# Designing a minibinder against a DUF4376 domain-containing protein from Enterobacteriaceae

Target sequence: MTFITDAKNARYGDDGIIMADVRFDDLTSPDGTPLYLPYIATAYDSADFGPQLYSDLKSGKYGEVEPFIVTSEMLTVARLEKHDEINVWRNQQEHGSITFSLNGHRWDCDKASQDRLSASLEADRLNILPADFFWTDADNIDVPVKSTDLEAMSTAMSTTMFLQGFRIHERQRQMKEDVDALSDYQAIKDYVVGWPEEGQADNDKTRTIHAAGDG

Starting binder: MTEKEREFFRAVFALQVRNSVPGVSDEEIEEDFDRIIELVEEEEGADTFEERLAVFNPLLMRYVRRKMKQ

Folding the sequences together gives this model.
């Protein structure tokens, strides 16, 4: 059974936990000497000693618990972590599916589609495109296509991907600038990564670039 | 590091994780401990128990905090 023999240097974390240096009766260095170890004490600790340690720390048995203090190093780490979160969001957007509208159909718009379209255009230039060639739209409908259709799709797809790529790049830069301008630790941690209309607009992955008028 | 020292680090890791992060399986604890202790062993300039402890403690605290947020 583990017993707490002492604690010191107690301080609050940003979520109500108490961090402290704790000495345990059954944990000693390999040479048998007692030592203090950092420990995160919580009210919901499942160990037999845990809830009592938290209560004892909070009540001041081991001295006053210092208030949560944000250091410049913590601010730097928080910004870096938020920048990483923004990078993850950017990568998700860059690999996400978007669509464009052309000739009454919605068409998938991604790198794989662009590569297949480029190959189709080359096959058309070499006069080896099958006579019954078709392209499958975003609603899984096979649509017969001819050379002019393929060229129009190539233009619309390239335009759509470029504009979406620019929107993603612009947004991730704005979010990083927003985060860098924050001086409050909690504000950095609470910064919401996403499109400005996150509650609605980000779920509309099928937005037509021609219709995305705030650009 | 010695087997006694490794046993010490394992006991500290398990104590903190089981107490602070409910629901983490024993298998996950062992796997994550193995990864963390490997980082401690790879750290150049951590040649004494005290130096390895100085590397281990921040890694453990960061690990526990990350798990608490999940």
């Amino acid at each position: 059974m583990t017993f707490i023999t002492d604690a010191k240097n107690a301080r609050y974390g940003d979520d109500g936990i108490i961090m402290a240096d704790v000495r345990f009766d059954d944990l000693t260095s390999p040479d048998g000497t007692p030592l203090y170890l950092p420990y995160i004490a919580t009210a919901y600790d499942s160990a037999d000693f845990g809830p009592q340690l938290y209560s004892d720390l909070k009540s001041g048995k081991y001295g006053e618990v210092e208030p949560f203090i944000v250091t410049s190093e913590m601010l730097t780490v928080a910004r870096l972590e938020k920048h990483d979160e923004i990078n993850v969001w950017r990568n998700q957007q860059e690999h996400g599916s978007i669509t464009f509208s052309l000739n009454g159909h919605r068409w998938d718009c991604d790198k794989a589609s662009q590569d297949r379209l480029s190959a189709s255009l080359e096959a058309d230039r070499l006069n080896i495109l099958p006579a019954d060639f078709f392209w499958t739209d975003a609603d899984n409908i096979d649509v017969p296509v001819k050379s002019t259709d393929l060229e129009a799709m190539s233009t619309a797809m390239s335009t759509t991907m470029f504009l979406q790529g620019f929107r993603i790049h612009e947004r991730q830069r704005q979010m990083k600038e927003d985060v860098d301008a924050l001086s409050d630790y909690q504000a950095i941690k609470d910064y919401v990564v996403g499109w400005p209309e996150e509650g609605q607009a980000d779920n509309d992955k099928t937005r037509t670039i021609h219709a995305a008028g705030d650009g | 590091m010695t087997e006694k020292e490794r046993e010490f680090f394992r006991a500290v890791f398990a104590l903190q994780v089981r107490n602070s992060v409910p629901g983490v399986s024993d298998e996950e604890i062992e796997e994550d401990f193995d990864r963390i202790i490997e980082l401690v062993e790879e750290e150049e300039g951590a040649d004494t128990f005290e130096e390895r402890l100085a590397v281990f403690n921040p890694l453990l605290m960061r690990y526990v905090r990350r798990k608490m947020k999940q």

All structures and binding effects here are computed predictions, not laboratory measurements.

## The surface around target L37 and P38

The first step is V12W, in the binder's first helix, and it ranks better than the starting design. Valine packs only against target L37, whereas tryptophan also reaches F24, P38 and Y39. Although binder N19 loses some packing, the broad ring probably pays off by covering more hydrophobic surface. This becomes the running best.

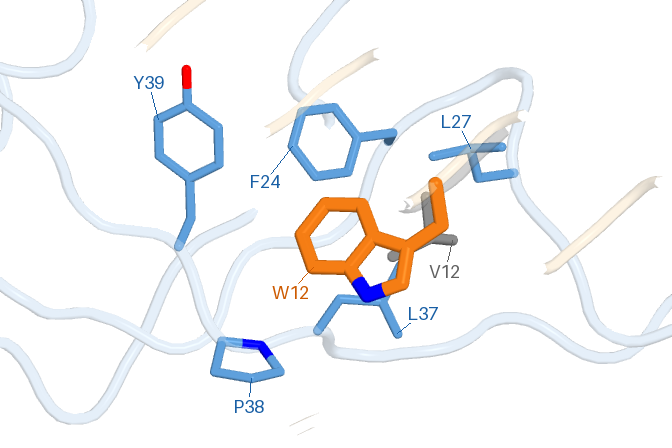
V12W beside target F24, L37, P38 and Y39, with the old side chain gray, the new one orange and target residues blue. Here and below, any dashes link polar atoms that lie close in one sampled model; the text counts only contacts that most of the models share.

Next comes F8M, one turn earlier, which is predicted to bind far more weakly. Phenylalanine lies against target L27, T28, L35 and L37, and methionine keeps only L35. A slim, flexible chain seems a poor substitute for the ring, so F8 stays.

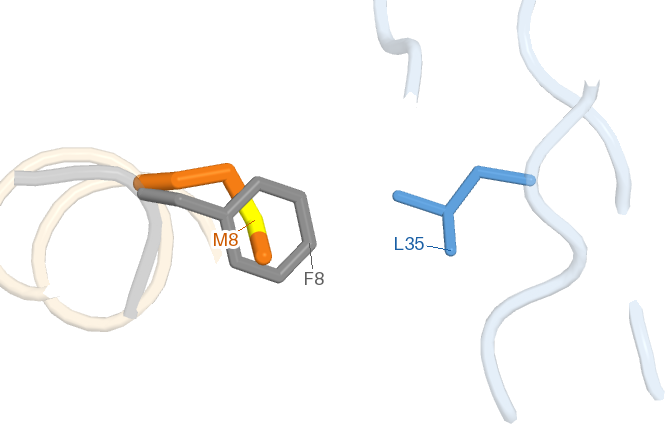
F8M near target L35, with the old binder laid onto the new pose.

M61L, in the third helix, comes out ahead in the prediction and is carried forward. Both side chains pack against target P38 and I40, so the contacts don't explain the gain. Leucine's lower flexibility may contribute.

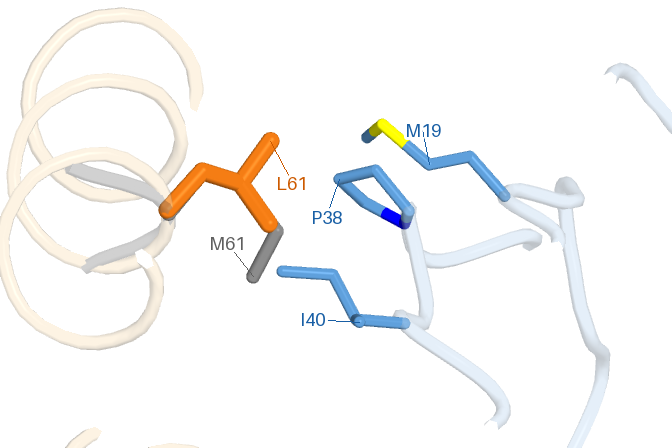
M61L beside target M19, P38 and I40.

## Target Y39, I40 and their neighbors

With Q16W, in the first helix, the modelled interaction gets weaker. Glutamine packs on target Y39 and hydrogen-bonds to the I40 backbone. Tryptophan adds packing on F24 and L37 and bonds to the P38 backbone instead, but the binder sits differently. The original pose may depend on glutamine's narrow shape and polar tip, and Q16 is retained.

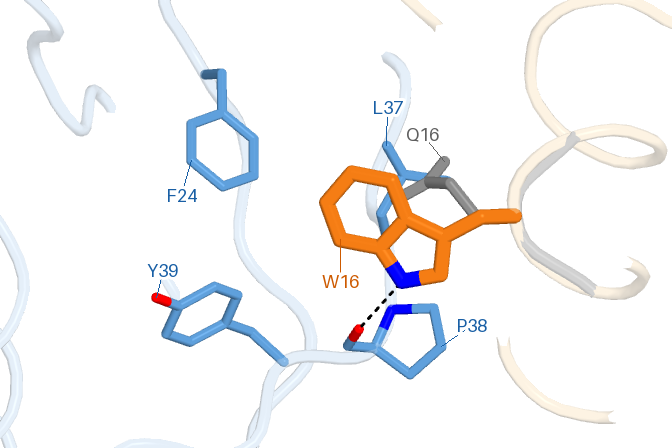
Q16W near target F24, L37, P38 and Y39, with the old binder laid onto the new pose.

Combining Q16Y with N19H and S20N, in the following loop, makes the binder far less likely to bind, by the model. The original residues hydrogen-bond to target Y39 and to the backbones of I40 and S46. The variant has no reliable placement, and no single edit can be blamed. All three are dropped.

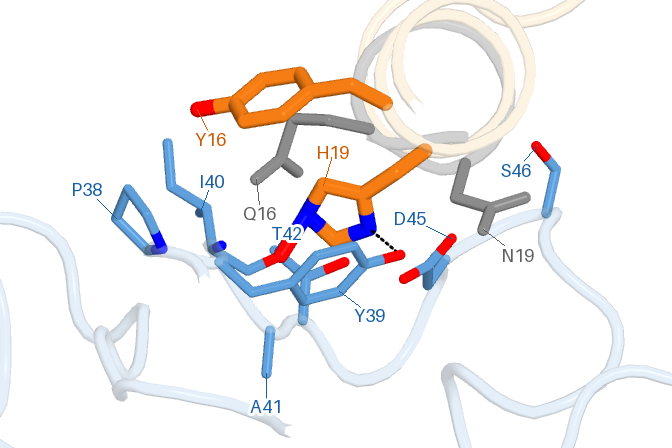
Q16Y and N19H near target P38, Y39, I40, D45 and S46.

L15F ranks far worse than the running best and is discarded. Leucine packs against target F24 and F49, while phenylalanine keeps F49 and trades F24 for A47. Binder W12 also loses target P38, and binder F8 loses T28, suggesting that the larger ring nudges the first helix out of its fit.

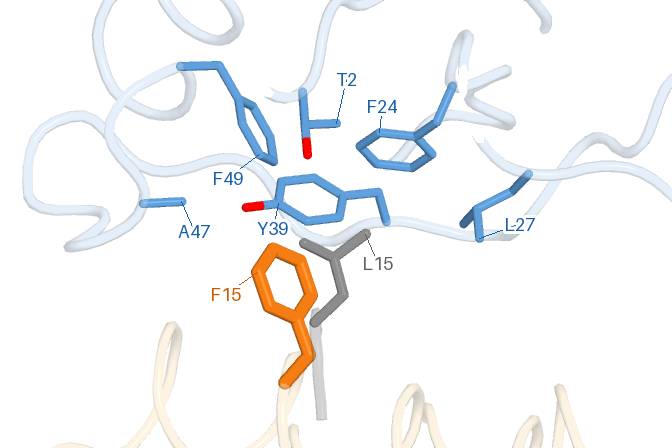
L15F among target F24, Y39, A47 and F49.

W12A falls far behind in the prediction. Tryptophan spans target F24, L27, L37, P38 and Y39, but alanine only grazes L27 and L37. Binder Q16 and R18 also lose hydrogen bonds to the target backbone. Together with V12W, this suggests that position 12 needs bulk to cover the patch, and W12 stays.

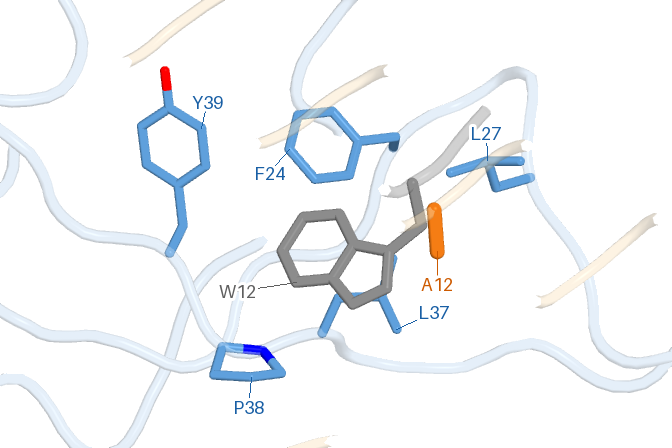
W12A beside target F24, L27, L37, P38 and Y39.

## The target loop from D45 to A47

S20K is predicted to bind more tightly and joins the running best. Serine offers only a hydrogen bond to the target I40 backbone. Lysine keeps that, packs along Y39, I40 and D45, hydrogen-bonds to Y39 and forms a salt bridge with D45. Its long stem and positive tip appear well matched to an aromatic surface beside an acid.

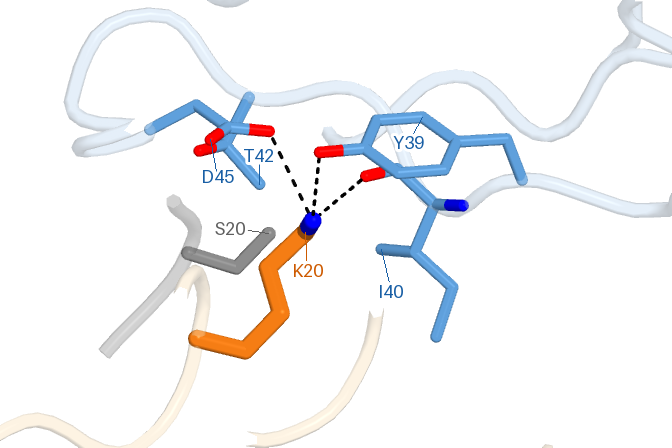
S20K beside target Y39, I40, T42 and D45.

The next step bundles N19T, E51D and K69R, and the ranking is about unchanged, so none is kept. Threonine swaps a hydrogen bond to target S46 for one to Y39, preserving the backbone bond with S46 and the packing on A47. Binder position 51 has no lasting target contact either way, and arginine loses K69's faint touch on target E81.

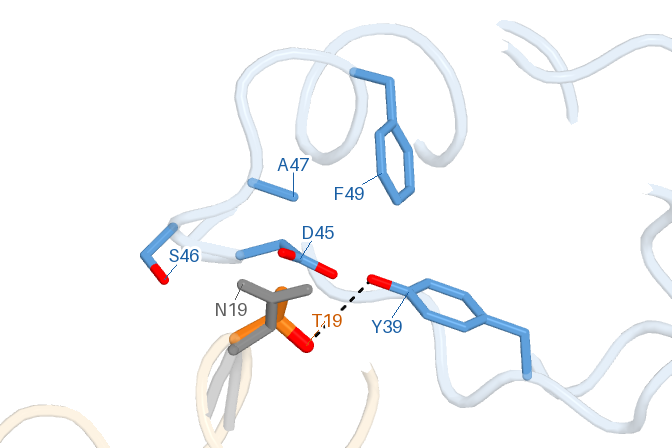
N19T near target Y39, D45, S46, A47 and F49.

On its own, N19T also comes out level in the prediction. Threonine again bonds to target Y39 and packs on A47, this time with no hydrogen bond to S46. The exchange looks roughly even, and N19 remains.

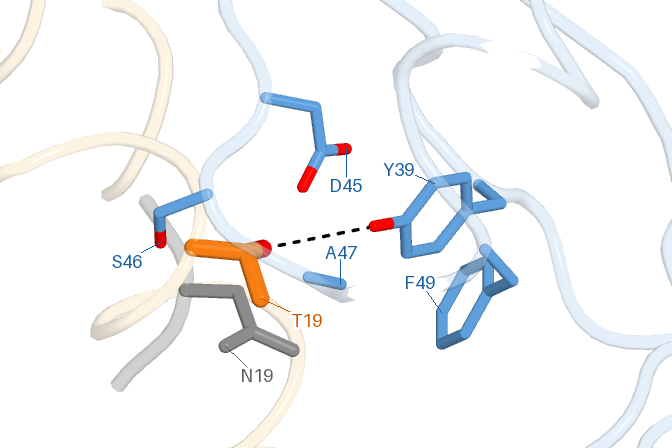
N19T alone, near target Y39, S46 and A47.

## Along the binder's first and third helices

With E5L, F8V and Q16L together, the modelled interaction gets much weaker, and the set is dropped. The pose changes, binder position 5 leaves target P30, and valine holds none of F8's contacts. Leucine at 16 packs on P38, but its side chain cannot supply glutamine's hydrogen bonds. This fits the earlier losses at positions 8 and 16, though the share of each edit is unknown.

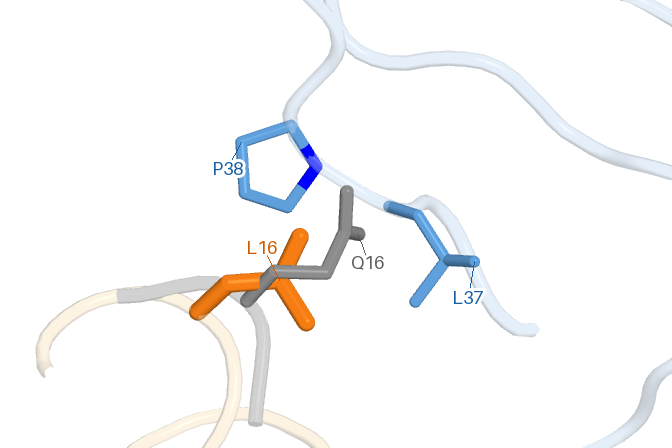
Q16L near target L37 and P38, with the old binder laid onto the new pose.

E51D alone ranks about the same and is not adopted. Neither acid makes steady contact with the target, so shortening this side chain plausibly changes little.

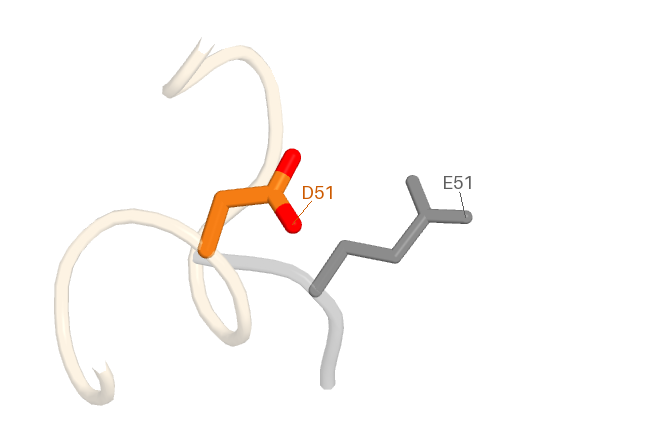
E51D, with no target residue close enough to draw.

F49N, N57Y and R65V, all in the binder's third helix, leave the design far less likely to bind, by the model. Beforehand, binder F49 packs on target S29, P30 and L35, and N57 on P38. R65 lies against target I17 and I40 and forms salt bridges with D14 and D15. The variant cannot be placed confidently. Losing both a ring and a charge is a plausible cause, but the edits are not separated, and none is kept.

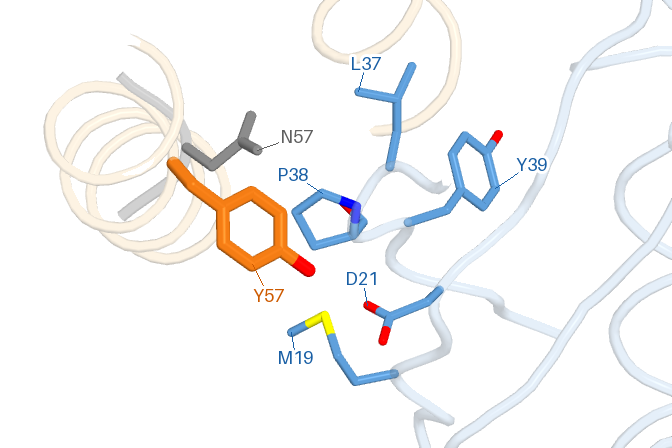
N57Y near target M19, L37 and P38, with the variant laid onto the earlier design's pose.

## Target L27 and the flanking loops

A11W, N19P and K69M together come out ahead in the prediction and form the new running best. Alanine hardly reaches target L27, whereas tryptophan packs on F24, L27 and L37. Proline packs against target D45, S46 and A47 and retains the backbone hydrogen bond with S46. Methionine makes no steady contact. Meanwhile, binder K4 and E5 let go of target P30, and binder E50 ends up near target D31. Extra hydrophobic coverage and a stiffer loop could both help, but no edit can be credited individually.

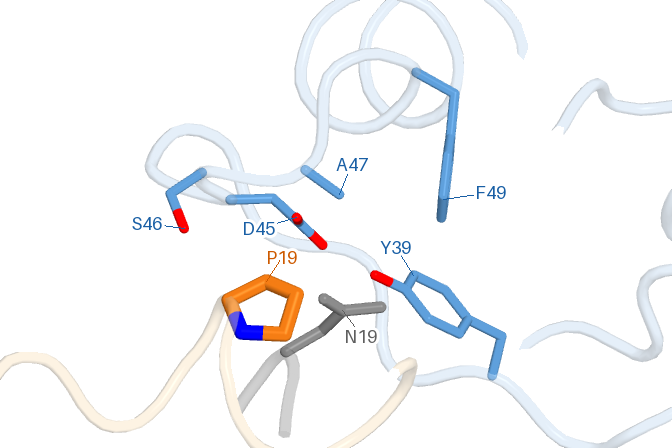
N19P beside target Y39, D45, S46, A47 and F49.

E50L leaves the predicted binding about where it was. Leucine removes the like-charge pairing with target D31 and packs on S29, while binder F8 regains L27. Any repulsion may have been minor, and E50 stays.

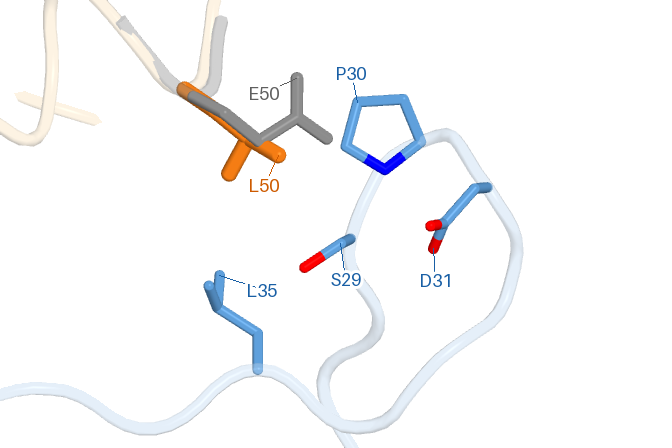
E50L near target S29, P30, D31 and L35.

K20Y ranks far worse and is not kept. Lysine engages target Y39, I40 and D45, while the tyrosine variant yields no trustworthy pose. Tyrosine cannot form the salt bridge, but serine manages without one too, so the ring's bulk or rigidity is probably part of the problem.

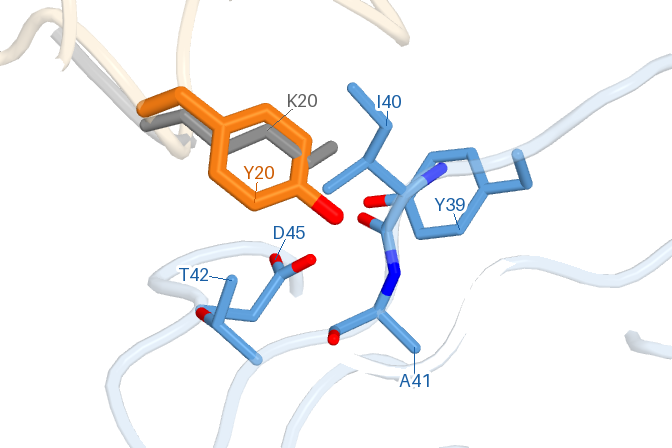
K20Y near target Y39, I40 and D45, with the variant laid onto the earlier design's pose.

## The whole interface

The overall best carries A11W, V12W, N19P, S20K, M61L and K69M. It ranks far better than the start, and its interface is predicted with confidence.

Final binder: MTEKEREFFRWWFALQVRPKVPGVSDEEIEEDFDRIIELVEEEEGADTFEERLAVFNPLLLRYVRRKMMQ

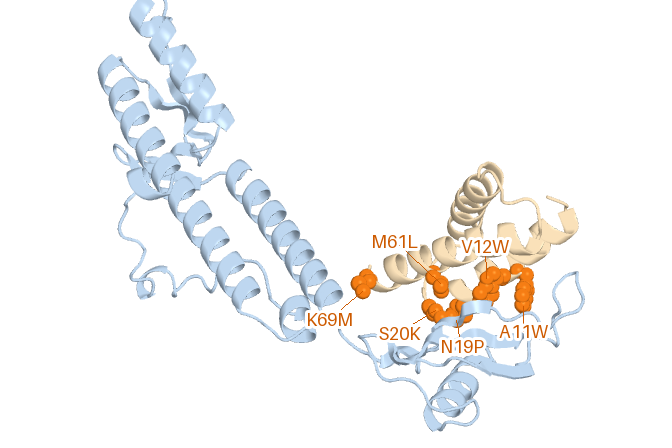
The final complex, with the target pale blue, the binder pale orange and side chains that differ from the start as orange spheres.

The predictions favor broad aromatic coverage of the target's F24, L27, L35 and L37 surface. Binder F8 and W12 have the clearest support, while W11 is supported only as part of a group. Position 15 does better with leucine than phenylalanine, so extra bulk does not suit every site.

Along target P38 to D45, the model prefers slender side chains with polar tips: Q16 for the backbone and K20 for Y39 and D45. Position 19 accepts asparagine or threonine, and proline in combination. In the third helix, leucine is favored over methionine at 61. Binder V64 and M68 pack on target I40, binder F49 covers P30 and L35, and R65 pairs with D14 and D15, though none of these four is tested alone.

The predictions argue against shrinking binder positions 8 or 12 and against aromatic rings at 15, 16 or 20. The edits tried at 50 and 51 make little difference.